Scientist: The target is a DUF3363 domain-containing protein from Alphaproteobacteria: MLKKLERQEVSKVADKLSEKLGKQYIPTATGDSINGTYTKPIELASGRYAIIEQSKEFNLVPWRSVLERSRNQLVTGKVGGSGISWQIGKRRGIGR

The starting design is a 64-residue minibinder: MSEKTKEALLDSTIDMKIALMELQDALLDEVPEDSKEAREIEKKFDAIKPEPSRFKREVLEIFQ

Co-folded model of the target and the binder:
């Protein structure tokens, strides 16, 4: 019941973002790899989400604190059963 | 309340959330990454964003 309403919100946000960005929304599933630029977070009723953009596509995925300093940086994640495992594509010792 | 009205209210609140996200993004683009100014912008926007439970309560009150 609440999960259905939350899925409706995410779906509507994805549609509106697709129109604003001119990019196709790509839903994620367990086993998927996510590669793109973390451009910004958005606060939804179900929680904070991260917008990950590629050249013609984007993902809308649950936000995690590891992303906090990676705005506008390339990120790589793997979707697992308990969430997304992020590997931040940073060089050693330099924040980007 | 009609189903059409409920959908319009949900849609409007989502538009507000997206507008806030876009405003924050535009302001952050005016300052250096990881700067003190950027952290101040983030702090101010965190203070004005609604809580998820408040959104659910407001929707439930409308649908009563």
């Amino acid at each position: 019941m609440l999960k259905k309403l939350e899925r409706q919100e995410v779906s509507k946000v994805a549609d509106k973002l697709s129109e604003k960005l001119g990019k196709q929304y790509i839903p994620t599933a367990t086993g998927d790899s996510i590669n793109g630029t973390y451009t910004k977070p958005i606060e939804l009723a179900s929680g904070r989400y991260a917008i990950i953009e590629q050249s013609k596509e984007f993902n809308l995925v649950p936000w995690r604190s590891v992303l906090e300093r990676s705005r506008n940086q390339l990120v790589t994640g793997k979707v697992g059963g308990s969430g997304i495992s992020w590997q931040i594509g940073k060089r050693r010792g330099i924040g980007r | 309340m009609s189903e059409k009205t409920k959908e319009a209210l949900l849609d409007s609140t989502i538009d507000m959330k997206i507008a806030l996200m876009e405003l924050q993004d535009a302001l952050l683009d005016e300052v250096p990454e990881d700067s003190k100014e950027a952290r101040e912008i983030e702090k101010k926007f965190d203070a004005i964003k609604p809580e998820p439970s408040r959104f659910k309560r407001e929707v439930l009150e409308i649908f009563q």

Where do they meet?

Colleague: The binder's first helix lies along a lysine-rich target helix carrying E9, K12, V13, K16 and K20, then crosses strand residues K40, I42 and I51 to reach R71 in a loop. Its second helix passes target E43 and R48. All structures and changes in binding here are predicted rather than measured.

Scientist: What does D29T do in the binder's first helix?

Colleague: D29 forms a salt bridge with target R71. The variant ranks level with the start and is not kept. Threonine only grazes R71, and the binder's D11 and D25 lose bridges to target K12 and K40, suggesting that some charge pairs are dispensable.

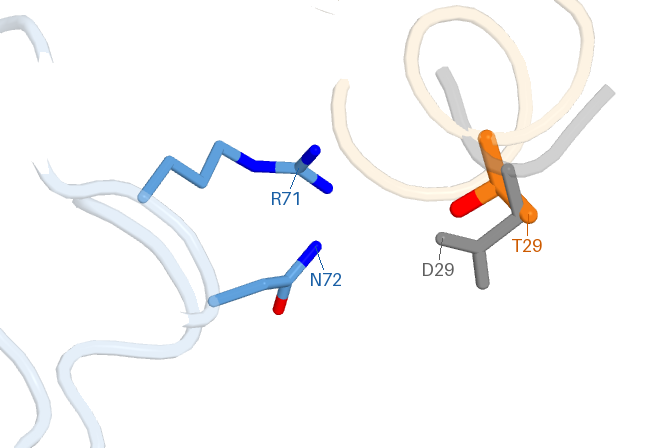
D29T beside target R71 and N72, with the old side chain gray, the new one orange and target residues blue. The close-ups each come from a single predicted structure, whose polar contacts are dashed; a bond that most other predictions lack is treated as absent in the text.

Scientist: And K17W, midway along that helix?

Colleague: Binder K17 pairs with target E9 and rests against target L44. Tryptophan ranks worse, with no reliable placement for the binder. Losing the positive charge, adding a bulky ring, or both could be responsible.

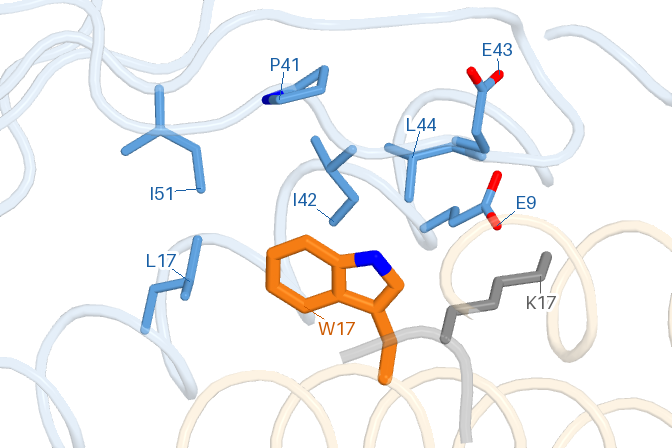
K17W with target E9, L17, I42, L44 and I51.

Scientist: What about D15E/K49F, one mutation in each helix?

Colleague: D15 makes a salt bridge to target K16, while K49 lies against target E43 and pairs with its charge. The variant comes out behind in the prediction. Its binding arrangement is uncertain, and neither mutation can be blamed separately.

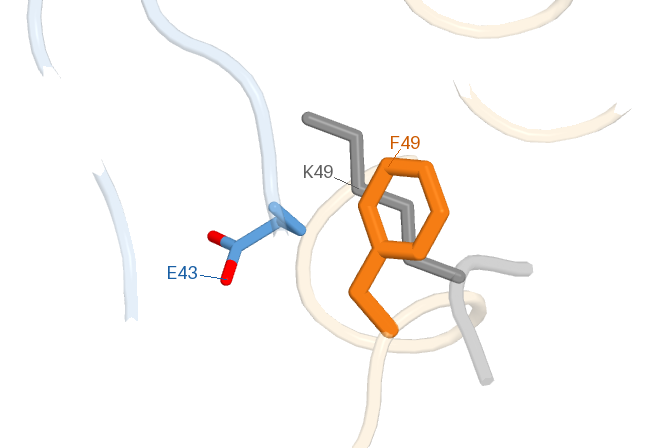
K49F beside target E43.

Scientist: How does Q24K/D25V fare?

Colleague: In the first helix, Q24 has no consistent partner, while D25 leans on target K40 and bridges to both K40 and R71. The pair ranks better and becomes the best design so far. V25 still touches K40, K24 sits near the like-charged target R48, and binder E33 loses its links to target R71 and N72. Binder R39 also no longer crowds target R69. Valine may suit the hydrocarbon stem of K40, though the mutations' effects cannot be separated.

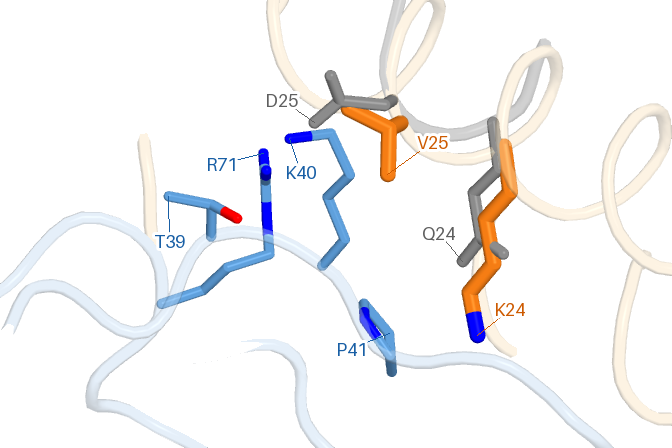
Q24K/D25V with target T39, K40, P41 and R71.

Scientist: What happens on adding L10F/D15Y?

Colleague: L10 lies against target K12, and D15 pairs with target K16. This ranks far worse, with no dependable model of the complex. Two aromatic rings may crowd the target helix, and tyrosine cannot supply the salt bridge.

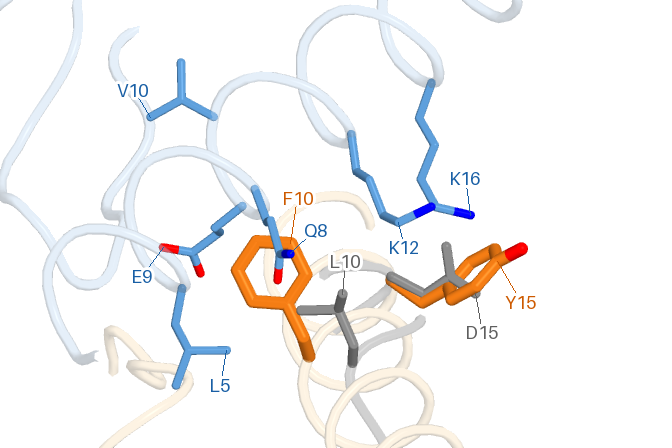
L10F/D15Y laid onto the earlier design's pose, near target L5, Q8, E9, K12 and K16.

Scientist: And K49S in the second helix?

Colleague: K49 now simply rests against target E43. The ranking is essentially unchanged, so lysine stays. Serine finds no lasting contact, which suggests that this one adds little here.

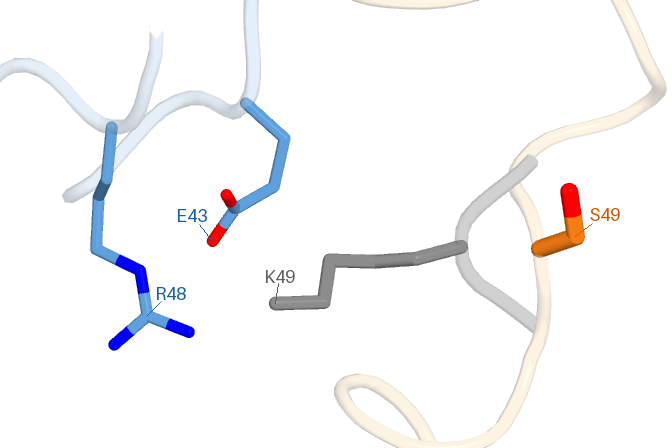
K49S with target E43 and R48.

Scientist: What about reversing a charge with E33K?

Colleague: E33, in the binder's loop, only brushes target R69 and R71. The variant comes out even and is set aside. K33 hydrogen-bonds to the R69 backbone, and binder K56 meets target A45, but neither contact brings an evident net gain.

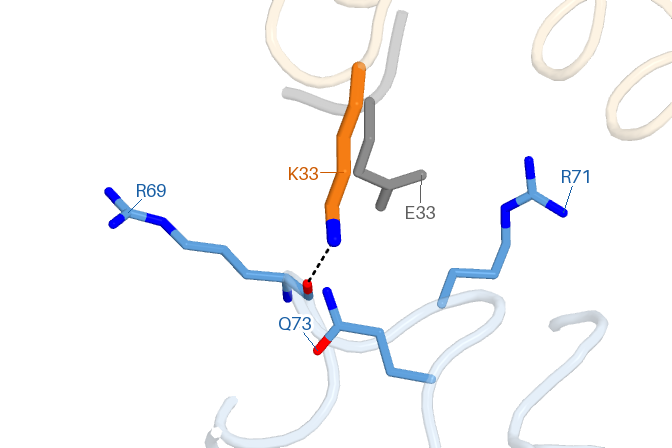
E33K near target R69, R71 and Q73.

Scientist: What does I14V/K56Q do?

Colleague: I14 nestles among target E9, K12, V13 and K16, and K56 in the second helix touches target L5. This comes out far ahead in the prediction and becomes the best design so far. V14 keeps the same neighbours, Q56 scarcely reaches L5, and binder D11 and K17 now press against target K12 and E9, respectively. The smaller valine may let the helices settle closer, but removing a positive charge facing a basic target could also help.

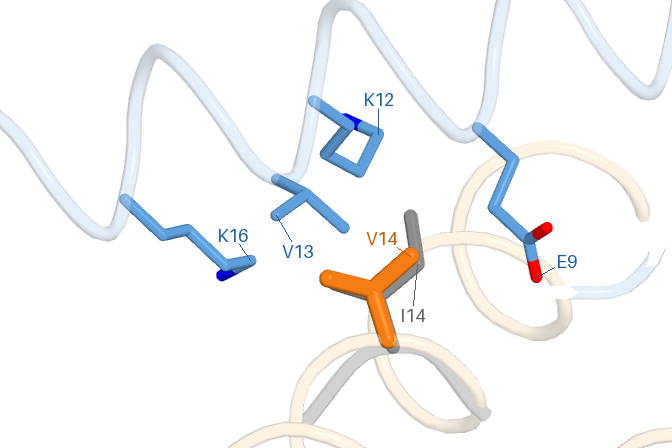
I14V among target E9, K12, V13 and K16.

Scientist: And K17H/I18W?

Colleague: K17 contacts target E9 and L44, bridging to the former, while I18 lies against target K16 and K20. The variant ranks far worse, and its position on the target is unresolved. Histidine is shorter than lysine and mostly neutral, so it probably loses the bridge, while tryptophan may not fit.

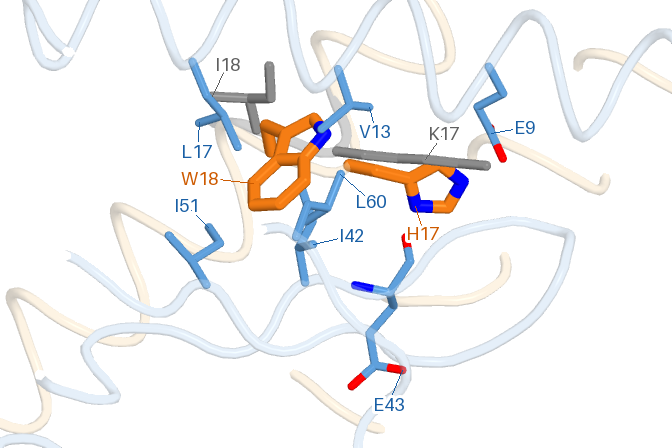
K17H/I18W laid onto the earlier design's pose, near target E9, V13, L17, I42 and I51.

Scientist: How about K24Y?

Colleague: Binder K24 sits close to target R48, another positive charge. Tyrosine falls far behind in the prediction, with no trustworthy pose. Relieving repulsion might have been expected to help, so the contacts do not explain this; perhaps the ring lacks room.

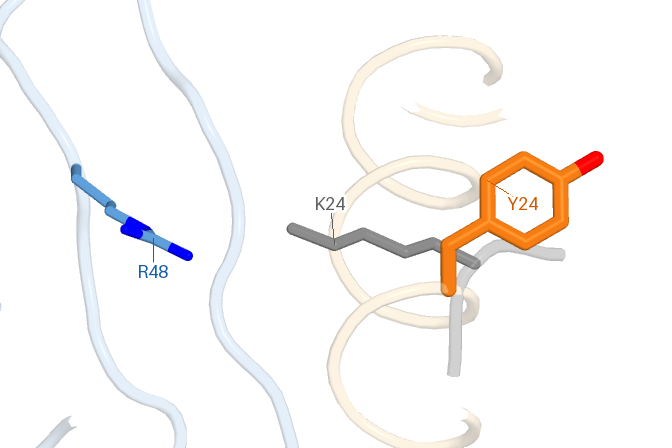
K24Y laid onto the earlier design's pose, beside target R48.

Scientist: What about E7D, early in the first helix?

Colleague: E7 forms a salt bridge with target K12. The two designs rank alike, and glutamate stays. Aspartate preserves the bridge, so either length of acid seems to serve. Binder K49 also regains its bridge to target E43.

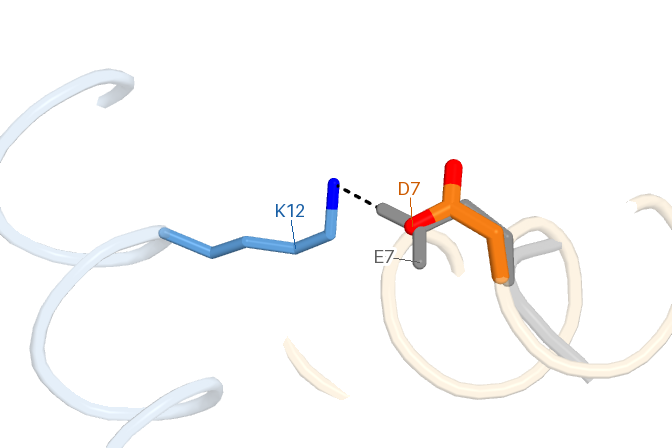
E7D beside target K12.

Scientist: And V14E/D29Y?

Colleague: V14 sits among target E9, K12, V13 and K16, and D29 pairs with target R71. This ranks far worse, without a convincing docked arrangement. Since threonine was tolerated at 29, the likelier cause is a charge forced into the snug site beside target E9, though tyrosine could contribute.

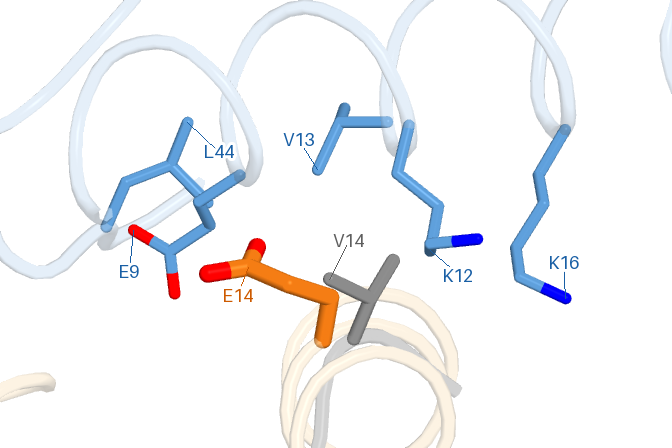
V14E laid onto the earlier design's pose, among target E9, K12, V13, K16 and L44.

Scientist: What does D15N do?

Colleague: D15 rests on target K16 and forms a salt bridge with it. The prediction is a tie, so aspartate remains. The similarly sized asparagine keeps the contact and hydrogen-bonds to K16, suggesting that a full negative charge is optional here.

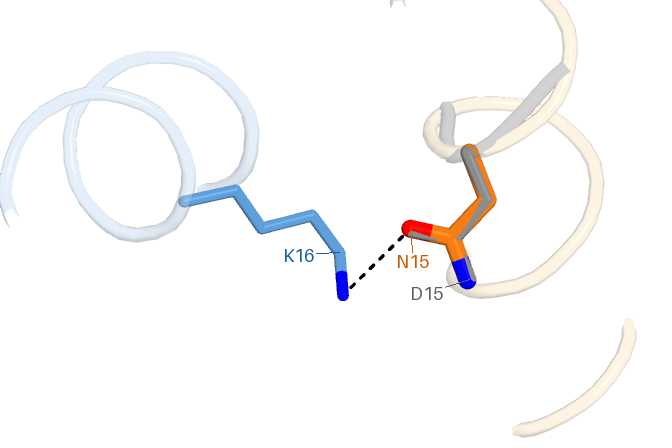
D15N beside target K16.

Scientist: And M21E?

Colleague: M21 reaches from the first helix to target K40, P41, I42 and I51. Glutamate comes out far behind. Of those partners it keeps only P41, and binder D29 loses its bridge to target R71. This largely nonpolar patch probably cannot compensate for stripping water from a carboxylate.

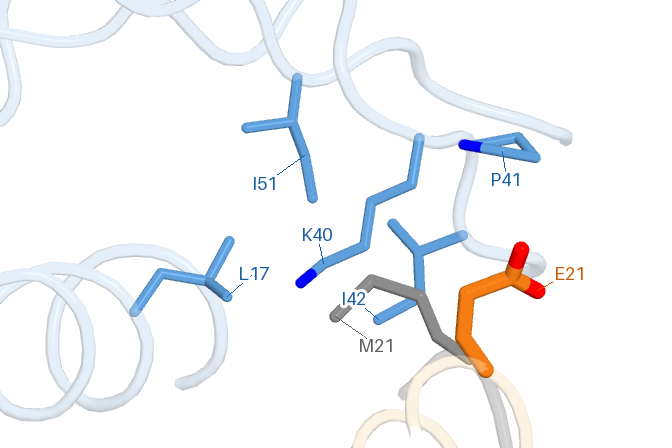
M21E with target L17, K40, P41, I42 and I51.

Scientist: How does L10H/D15K fare?

Colleague: L10 now touches target L5, Q8, E9 and K12, while D15 pairs with target K16. The variant ranks far worse and cannot be placed with confidence. Lysine may repel K16, and histidine may fit less well than leucine.

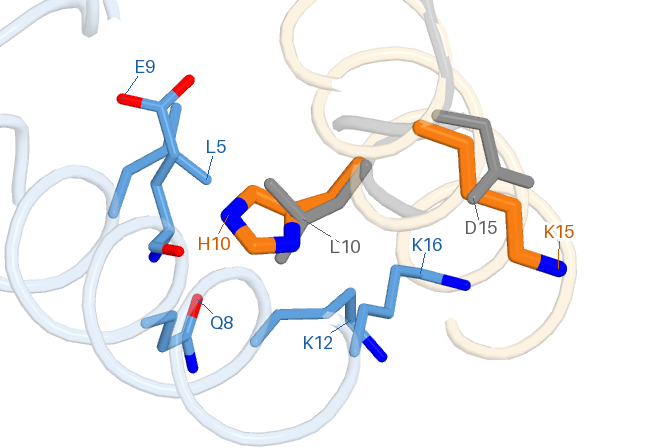
L10H/D15K laid onto the earlier design's pose, near target L5, Q8, E9, K12 and K16.

Scientist: What about V25E?

Colleague: V25 leans against target K40. The prediction puts glutamate far behind. It still touches K40 and gains a salt bridge to target R71, but binder D29 loses its own. The acids may compete for that arginine, and a nonpolar preference at 25 would also fit the earlier gain with Q24K/D25V.

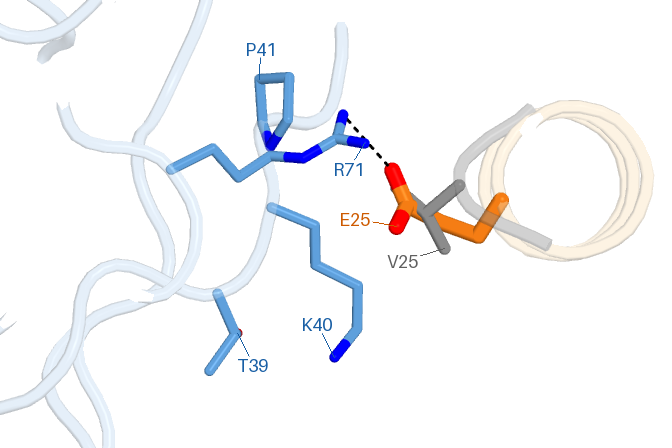
V25E with target T39, K40, P41 and R71.

Scientist: And K49S, now with I14V/K56Q in place?

Colleague: K49 still lies against target E43. This time serine ranks better, giving a new best design so far. It keeps the E43 contact, which it lacked earlier, but adds nothing over lysine, so the contacts leave the gain unexplained. The effect may depend on the surrounding sequence.

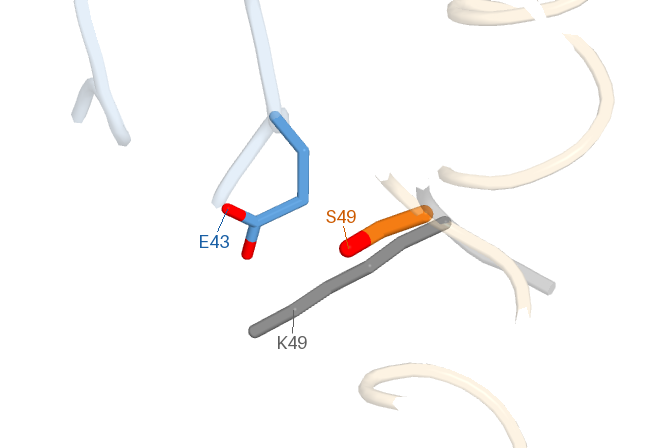
K49S beside target E43.

Scientist: What does L10R/L60V do?

Colleague: L10 contacts target Q8, E9 and K12, while L60 in the second helix just skims target L5. The variant ranks about the same and is not kept. R10 only brushes Q8 and K12, and V60 has no regular partner, so close packing at 10 appears dispensable.

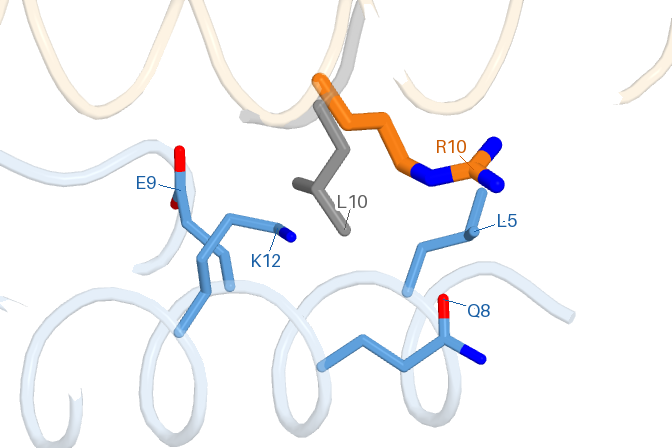
L10R with target L5, Q8, E9 and K12.

Scientist: Which design is best overall?

Colleague: The one carrying I14V/Q24K/D25V/K49S/K56Q, which ranks far better than the start and has a confidently predicted interface: MSEKTKEALLDSTVDMKIALMELKVALLDEVPEDSKEAREIEKKFDAISPEPSRFQREVLEIFQ

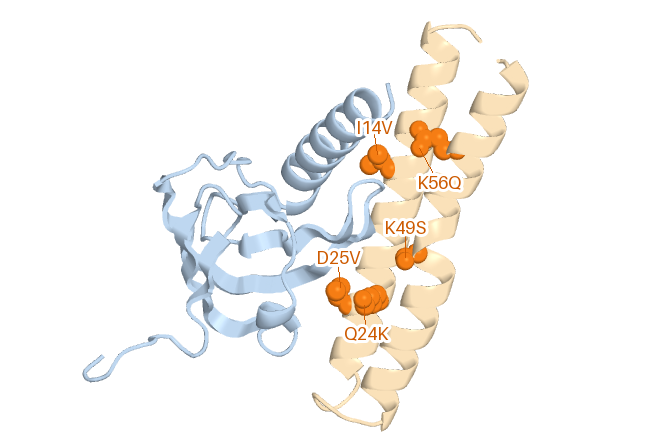
The whole final complex, with the target pale blue, the binder pale orange and side chains that differ from the start as orange spheres.

Scientist: So what does this target want from a binder?

Colleague: The predictions favor a first helix with a nonpolar stripe of modest size: valine at 14 against target V13 and its neighbours, isoleucine at 18 against target K16 and K20, methionine at 21 on target I42 and I51, and valine at 25 on target K40.

Around that stripe, binder acids at 7, 11, 15 and 22 meet target K12, K16 and K20, and binder K17 pairs with target E9. Binder D29, D34 and D46 pair with target R71, R69 and R48, respectively. Some of these pairs look optional, since asparagine at 15 and threonine at 29 are tolerated. The favored design also has lysine at 24, serine at 49 and glutamine at 56, though only serine's gain is seen on its own.

The predictions argue against glutamate at 21 or 25, tryptophan at 17 and tyrosine at 24. With less certainty, because these come in paired mutations, they also discourage an acid at 14, a positive charge at 15, and rings at 10, 15 or 18.